The target was a CheW-like domain-containing protein from Pseudomonadota.

Target sequence: MNEQRTNLTSRQRLHEYQAMLARRLQEARAKSATEGFLGVQIGEHHWLLSLTETGEVLDYQPPARVPLTQPWYLGLVNARGNLLGVIDFGLFCGEAPTGSGSGAKIVVLSKDPQRACAIVVPRVAGLRSLSDLQPAEATAEVGRPWLGRAWSDAQGTQWRELDVRQLLADPAFLQVGRSRT

Starting minibinder sequence: MSRRRRRALRRSVLSIVRHPQIPPEALVEFIDRNPELFPDFTDEELERLKREVRREARRRRRRRRR

This is the structural model for those sequences.
Amino acid sequence: MNEQRTNLTSRQRLHEYQAMLARRLQEARAKSATEGFLGVQIGEHHWLLSLTETGEVLDYQPPARVPLTQPWYLGLVNARGNLLGVIDFGLFCGEAPTGSGSGAKIVVLSKDPQRACAIVVPRVAGLRSLSDLQPAEATAEVGRPWLGRAWSDAQGTQWRELDVRQLLADPAFLQVGRSRT
Amino acid sequence: MSRRRRRALRRSVLSIVRHPQIPPEALVEFIDRNPELFPDFTDEELERLKREVRREARRRRRRRRR
């Protein structure tokens, strides 16, 4: 006679519940500790956007232009009832205007709805995991505090993290308005 | 409901004023040029929204001087 059926006692049920909670907490911490990135190409550079900090990826909509703003501030879109500022990050960095051809995306820079801005991405390069990257030399640049860690991948592509919190606090990025003069 | 959508969009506009990437006068002109982006607003409600933008901009300037 195979004794497969065992009635669980209240103590056994508590142990199973506690083990499940411990496992779920450990899984949540592992997901938080395992950094995932959205890889994007903007201009001649490859950027990594943290998935834990970055908001939605939306299909490109042409922004409505706002007067008296920098050329790299493309304008506003109404994304599901919220206005979202759309930035040409490549142009902000001094590169040529970013294209918005078929398949372009708008990547929301923060999950905080009070920081409602996004960047145009002509092509998403896919997801990247820290396990697929090797540390590379990171050179800081004056006036670019949002340059994060540098990495290389197995194909030799050089990636740079975009530190979104630093970008959203950078006075050059915040100075969107132009004077009339 | 149109009231709920209107409130959400109003909050979105005022958030832009409070976290100033855009000059407030440019945001007022944006509203004037793009009424189709505000489909749940009447003309009177858009005029009120522009007045709210200007009022919030004045509050922000007073805080900065302190």
């Amino acid at each position: 006679m195979n004794e497969q059926r065992t009635n669980l006692t209240s103590r056994q049920r508590l142990h199973e519940y506690q083990a499940m909670l411990a496992r779920r907490l450990q899984e949540a911490r592992a997901k938080s500790a395992t950094e995932g990135f959205l890889g994007v190409q903007i201009g001649e550079h490859h950027w990594l956007l943290s998935l834990t900090e970055t908001g939605e990826v939306l299909d490109y909509q042409p922004p409505a232009r706002v007067p008296l703003t920098q050329p790299w501030y493309l304008g506003l879109v109404n994304a599901r009832g919220n206005l979202l500022g759309v930035i040409d990050f490549g142009l902000f960095c001094g590169e040529a205007p970013t294209g918005s051809g078929s398949g372009a995306k708008i990547v929301v820079l923060s999950k905080d709805p009070q920081r409602a801005c996004a960047i145009v991405v002509p092509r998403v390069a896919g997801l990247r995991s820290l396990s697929d990257l090797q540390p590379a030399e990171a050179t800081a640049e004056v006036g670019r505090p949002w340059l994060g860690r540098a990495w290389s991948d197995a194909q030799g592509t050089q990636w740079r993290e975009l530190d979104v919190r630093q970008l959203l606090a950078d006075p050059a990025f915040l100075q969107v308005g132009r004077s009339r003069t | 409901m149109s009231r709920r959508r209107r409130r959400a969009l109003r909050r979105s506009v005022l958030s832009i004023v409070r976290h100033p990437q855009i000059p407030p006068e440019a945001l007022v002109e944006f509203i004037d040029r793009n009424p189709e982006l505000f489909p749940d607003f009447t003309d009177e409600e858009l005029e009120r929204l522009k007045r709210e933008v200007r009022r919030e901009a004045r509050r922000r300037r007073r805080r900065r001087r302190r």

All structures and effects on binding were computed, and none was tested experimentally.

Next to the starting design, the L9I candidate was predicted to bind the target worse. Leu9, in the binder's first helix, lay against target Asn82 and Leu83, and the β-branched isoleucine kept both and added Gly81. Binder Ser15 and Phe38 also gained contacts, so the contacts did not explain the decline. The starting design remained the running best.

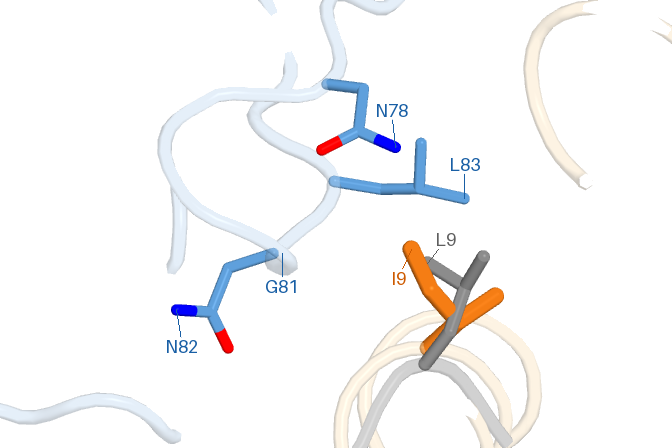
L9I beside target Gly81, Asn82 and Leu83, with the old side chain gray, the new one orange and target residues blue. Throughout, dashed lines are the polar contacts of just the one model drawn; the text counts only contacts that most of the models share.

Introducing L9E, Q21R and E29V into the binder sharply lowered its predicted affinity. The original residues had touched target Asn82 and Leu83, Val176, and Pro67, respectively, but this candidate could not be placed reliably on the target. New charges beside hydrophobic Leu83 and Val176 may have been costly, although no single replacement could be blamed. All were discarded.

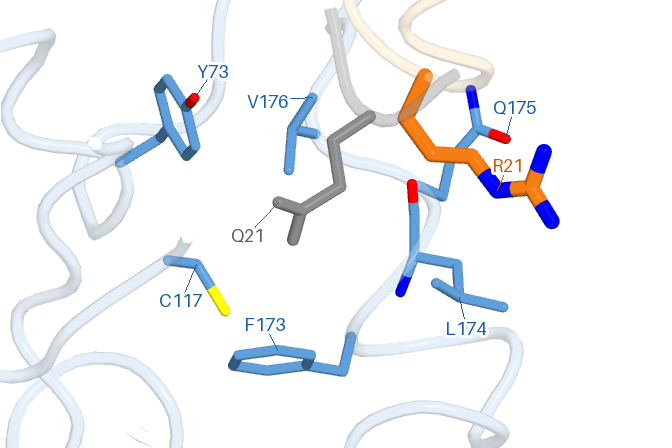
Q21R near target Leu174, Gln175 and Val176.

Following S2A, S15A and R33E, the binder was expected to bind about as tightly as the running best. Binder positions 2 and 33 had no lasting contact with the target before or after, which probably made even the charge reversal tolerable. Ala15 rested against target Gln114, which serine had only grazed. The replacements were not kept.

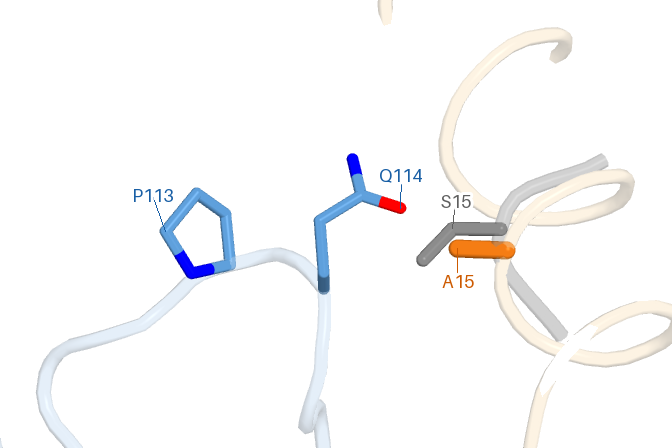
S15A beside target Pro113 and Gln114.

Under H19F, the modelled interaction with the target was favoured. His19, in the binder's first helix, had leaned on target Gln114, whereas phenylalanine reached Arg115, Leu168 and Leu174. The nonpolar ring plausibly suited these leucines better than the polar imidazole. Binder Pro20 also gained target Tyr73 and Val176, and binder Ala26 gained Leu68, while binder Ile16 lost Leu83. This candidate became the running best.

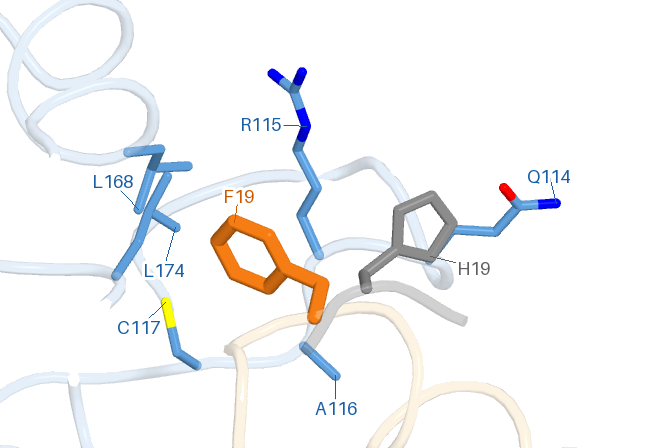
H19F among target Gln114, Arg115, Leu168 and Leu174.

Predicted binding, given M1S, L9I and P20F, rose. In the binder's loop, Pro20 had touched target Tyr73 and Val176; Phe20 sat against Cys117, Phe173, Leu174 and Val176, a hydrophobic patch well suited to an aromatic ring. Binder Ile9 met target Asn82 as well as Leu83, and position 1 stayed out of the interface. P20F seemed the likeliest contributor, since L9I alone had been unfavourable earlier, but it was not tested separately. All three replacements joined H19F in the running best.

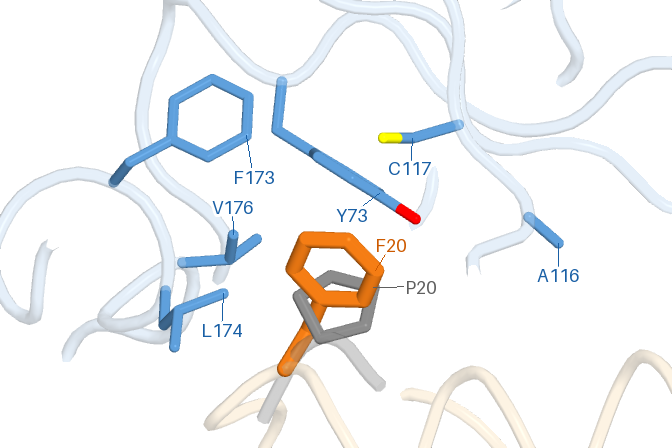
P20F among target Cys117, Phe173, Leu174 and Val176.

Carrying S2A, the binder was predicted to bind much like the running best. Neither serine nor alanine at the start of the first helix engaged the target steadily, so there was apparently little to gain or lose. Ser2 stayed.

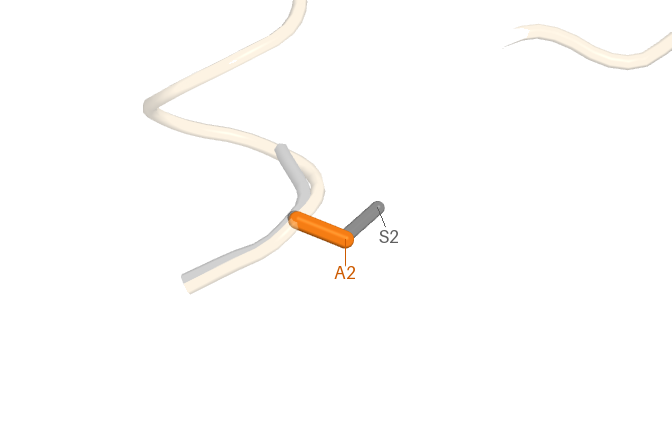
S2A, with no target residue near enough to be drawn.

Next to the running best, the Q21L candidate bound about equally well in the model. Binder Gln21 formed backbone hydrogen bonds with the backbones of target Leu174 and Gly177 and lay against Leu174 and Gln175. Leucine preserved all of this, suggesting that this loop position worked largely through its main chain. The replacement was set aside.

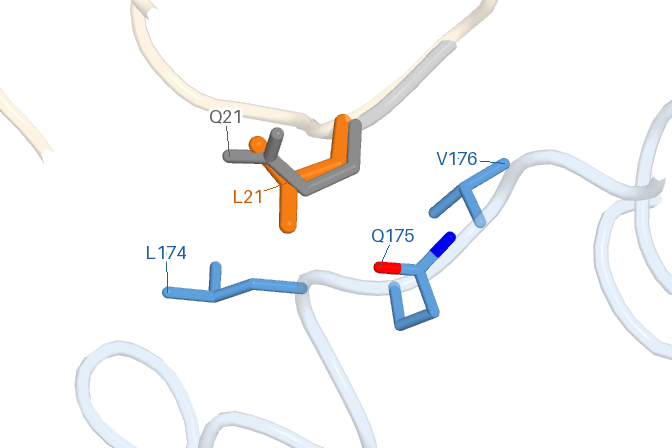
Q21L beside target Leu174, Gln175 and Val176.

Introducing S15A, Q21N and P23D left the predicted affinity about the same. Binder Ala15 kept target Gln114, while Asn21 added hydrogen bonds to target Gln175 and the Val176 backbone. Asp23 exchanged the proline's packing against target Leu68 and Gly177 for a salt bridge with Arg180, and binder Ala26 also lost Leu68. Polar gains may have offset lost packing, and the running best was unchanged.

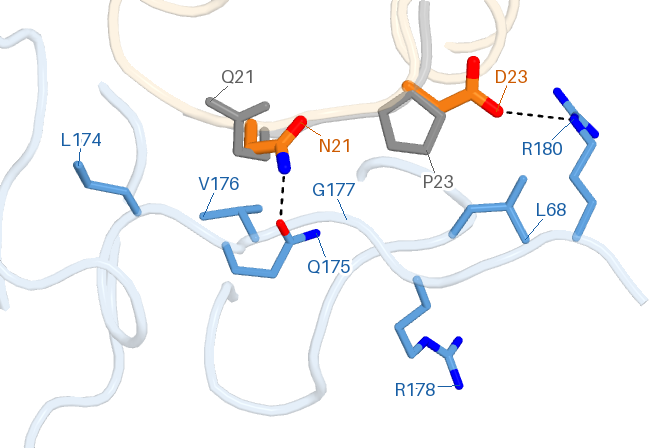
Q21N and P23D near target Leu68, Gln175, Gly177 and Arg180.

Following S15A, V17G and P23D, the binder was expected to hold the target about as tightly as the running best. Here Asp23 paired with target Arg180 while retaining Leu68. Binder Ala15 stayed on target Gln114, and position 17 had no steady contact as valine or glycine. Binder Phe20 gained backbone hydrogen bonds to target Val176 and Gly177, but both it and its neighbour Gln21 lost Leu174. The exchange appeared even, and nothing was carried forward.

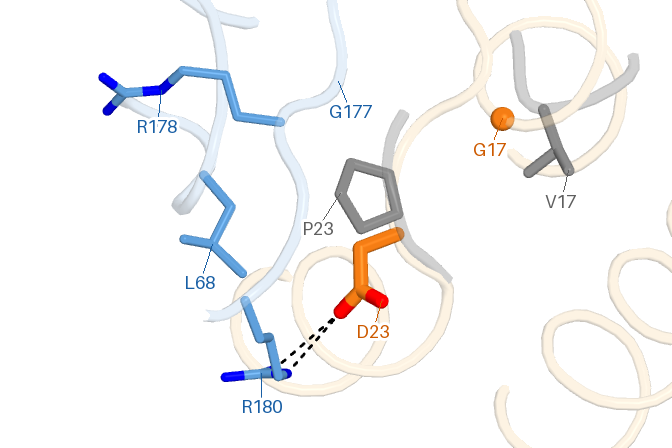
P23D and V17G, with target Leu68, Gly177, Arg178 and Arg180.

Under F19Y, the computed strength of the interaction was essentially unaffected. In the running best, binder Phe19 rested on target Arg115, its earlier leucine contacts no longer evident; tyrosine rested on Gln114 instead. The added hydroxyl seemed tolerable beside these polar residues but brought no advantage, so Phe19 was retained.

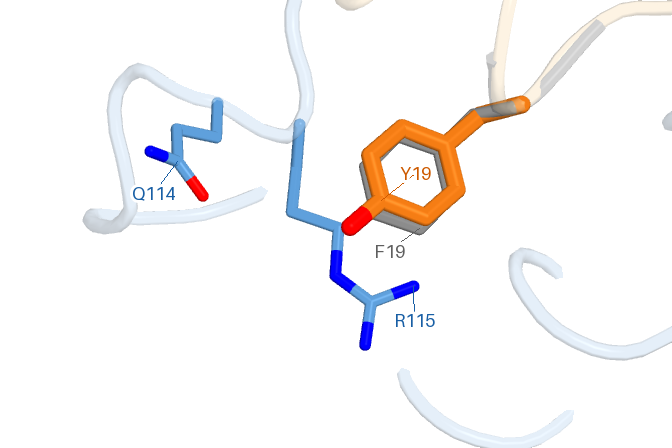
F19Y beside target Gln114 and Arg115.

Predicted binding, given S15A, Q21P and P23D, stayed roughly level. Binder Pro21, which lacks an amide hydrogen, lost the backbone hydrogen bonds to target Leu174 and Gly177 but still touched Gln175, and binder Phe20 lost target Phe173. Binder Ala15 kept Gln114, Asp23 met Leu68 and bridged to Arg180, and Ser12 gained a hydrogen bond to Asn82. The backbone bonds at position 21 thus appeared dispensable, at least in this combination. The candidate was not adopted.

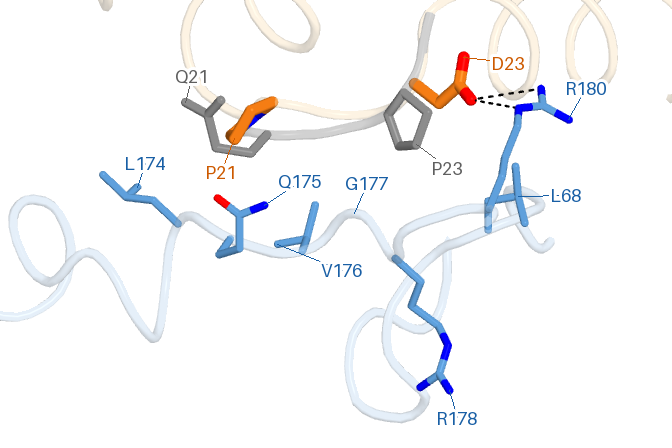
Q21P and P23D near target Leu68, Leu174, Gln175 and Arg180.

Carrying I9W, I22A and F30L, the binder was predicted to bind far worse than the running best. Ile22 in the binder's loop had nestled against target Thr69, Tyr73 and Val176, whereas alanine only brushed Val176. In the second helix, Leu30 kept target Val66 and Leu76 but lost the ring's contacts with Ala64 and Arg65. Bulky Trp9 stayed on target Leu83, left Asn82 and reached Asn78 and Gly81, hydrogen bonding to the latter's backbone. Shrinking two well-packed hydrophobic side chains was a plausible cause, though the tryptophan could also have contributed. None was kept.

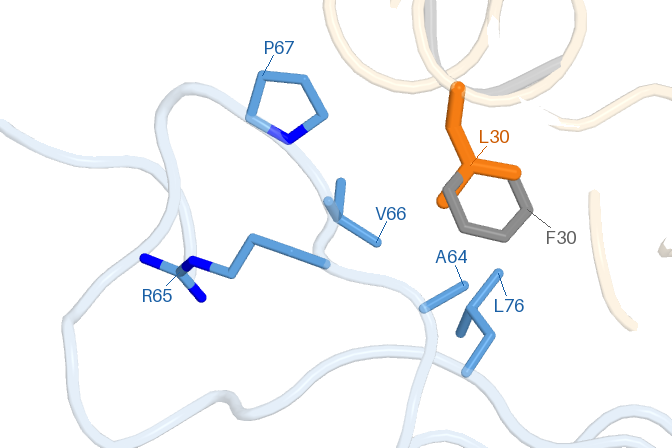
F30L among target Ala64, Arg65, Val66 and Leu76.

Next to the running best, the candidate with F19L, Q21S and E29F was predicted to bind about equally well. Binder Leu19 touched target Arg115 and Leu174, suggesting that an aromatic ring was not essential there. Ser21 preserved the backbone bonds and added a hydrogen bond to target Gln175. Binder Phe29, like the glutamate, lay against only Pro67, so its larger nonpolar surface found no new partner. The running best stood.

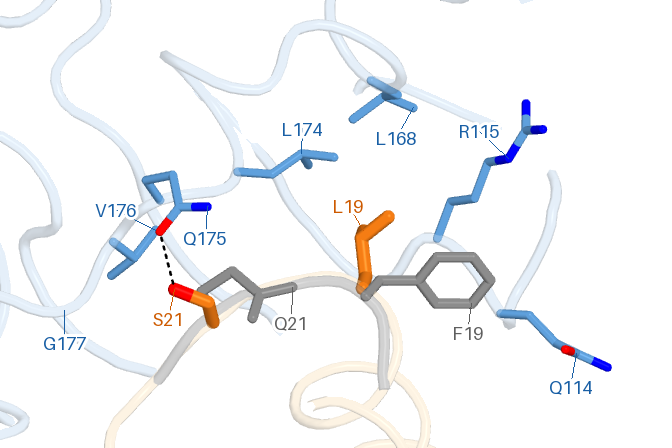
Q21S and F19L near target Arg115, Leu174, Gln175 and Gly177.

Introducing I9Y, P23W and A26W greatly lowered the computed affinity. Binder Tyr9 added target Asn78 and Gly81, and Trp26 added Arg180 to the alanine's Pro67 and Leu68. However, Trp23 gave up target Leu68 and Gly177 and scarcely reached Arg178. Binder Ile16, Ile22 and Glu29 also lost target Leu76, Thr69 and Pro67, respectively. Together, the large rings may have propped the binder away from its close fit. They were discarded.

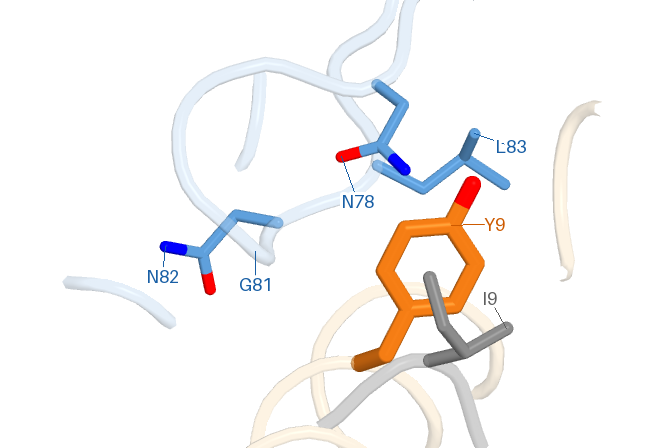
I9Y beside target Asn78, Gly81, Asn82 and Leu83.

Following V13I, the binder was expected to bind about as tightly as the running best. Val13 in the first helix had hardly reached target Leu83, and the longer isoleucine settled against it. Meanwhile, binder Ile16 lost target Leu76 and Ile22 lost Thr69, perhaps cancelling the gain. Val13 was retained.

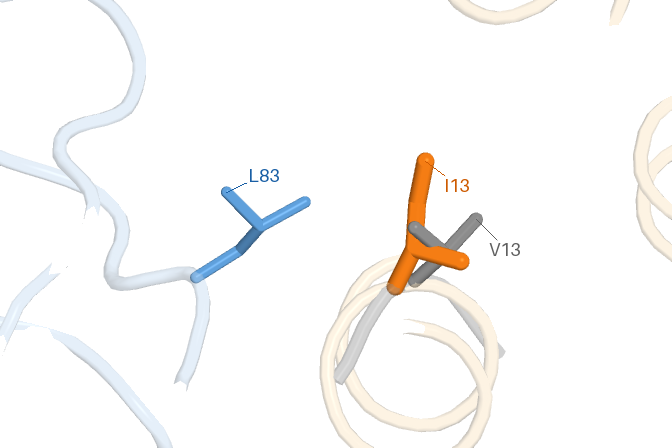
V13I beside target Leu83.

The best design overall carried M1S, L9I, H19F and P20F. It was predicted to bind far better than the starting design, and its interface was modelled with confidence.

Final sequence: SSRRRRRAIRRSVLSIVRFFQIPPEALVEFIDRNPELFPDFTDEELERLKREVRREARRRRRRRRR

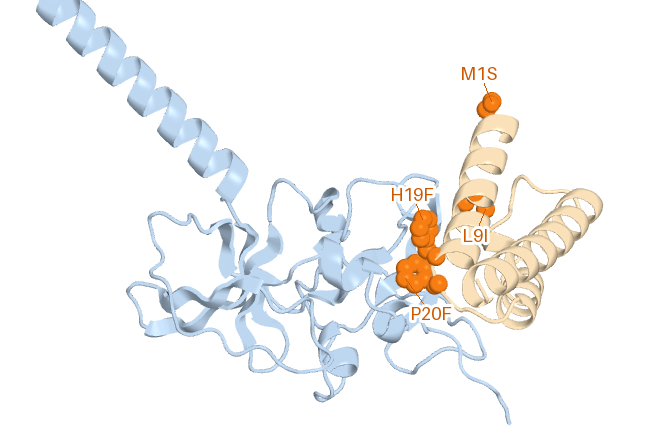
The final complex, with the target pale blue, the binder pale orange and side chains that differ from the start as orange spheres.

The predictions favoured a binder that covered the target's hydrophobic patches with side chains of fitting size. At binder position 19, phenylalanine outperformed histidine, and tyrosine or, in combination, leucine did about as well as phenylalanine. The favoured loop placed Phe20 against target Cys117, Phe173, Leu174 and Val176, and Ile22 against Thr69, Tyr73 and Val176. From the helices, binder Phe30 covered target Ala64 to Val66 and Leu76, while binder Ile9, Ser12 and Ile16 gathered around target Leu83, the serine hydrogen bonding to its backbone.

Binder position 21 accepted varied side chains, and candidates with a salt bridge from Asp23 to target Arg180 only broke even. The predictions disfavoured combinations that put charges at binder positions 9 and 21, shrank Ile22 and Phe30, or placed large aromatic rings at positions 9, 23 and 26, although the individual costs of those replacements remained unresolved.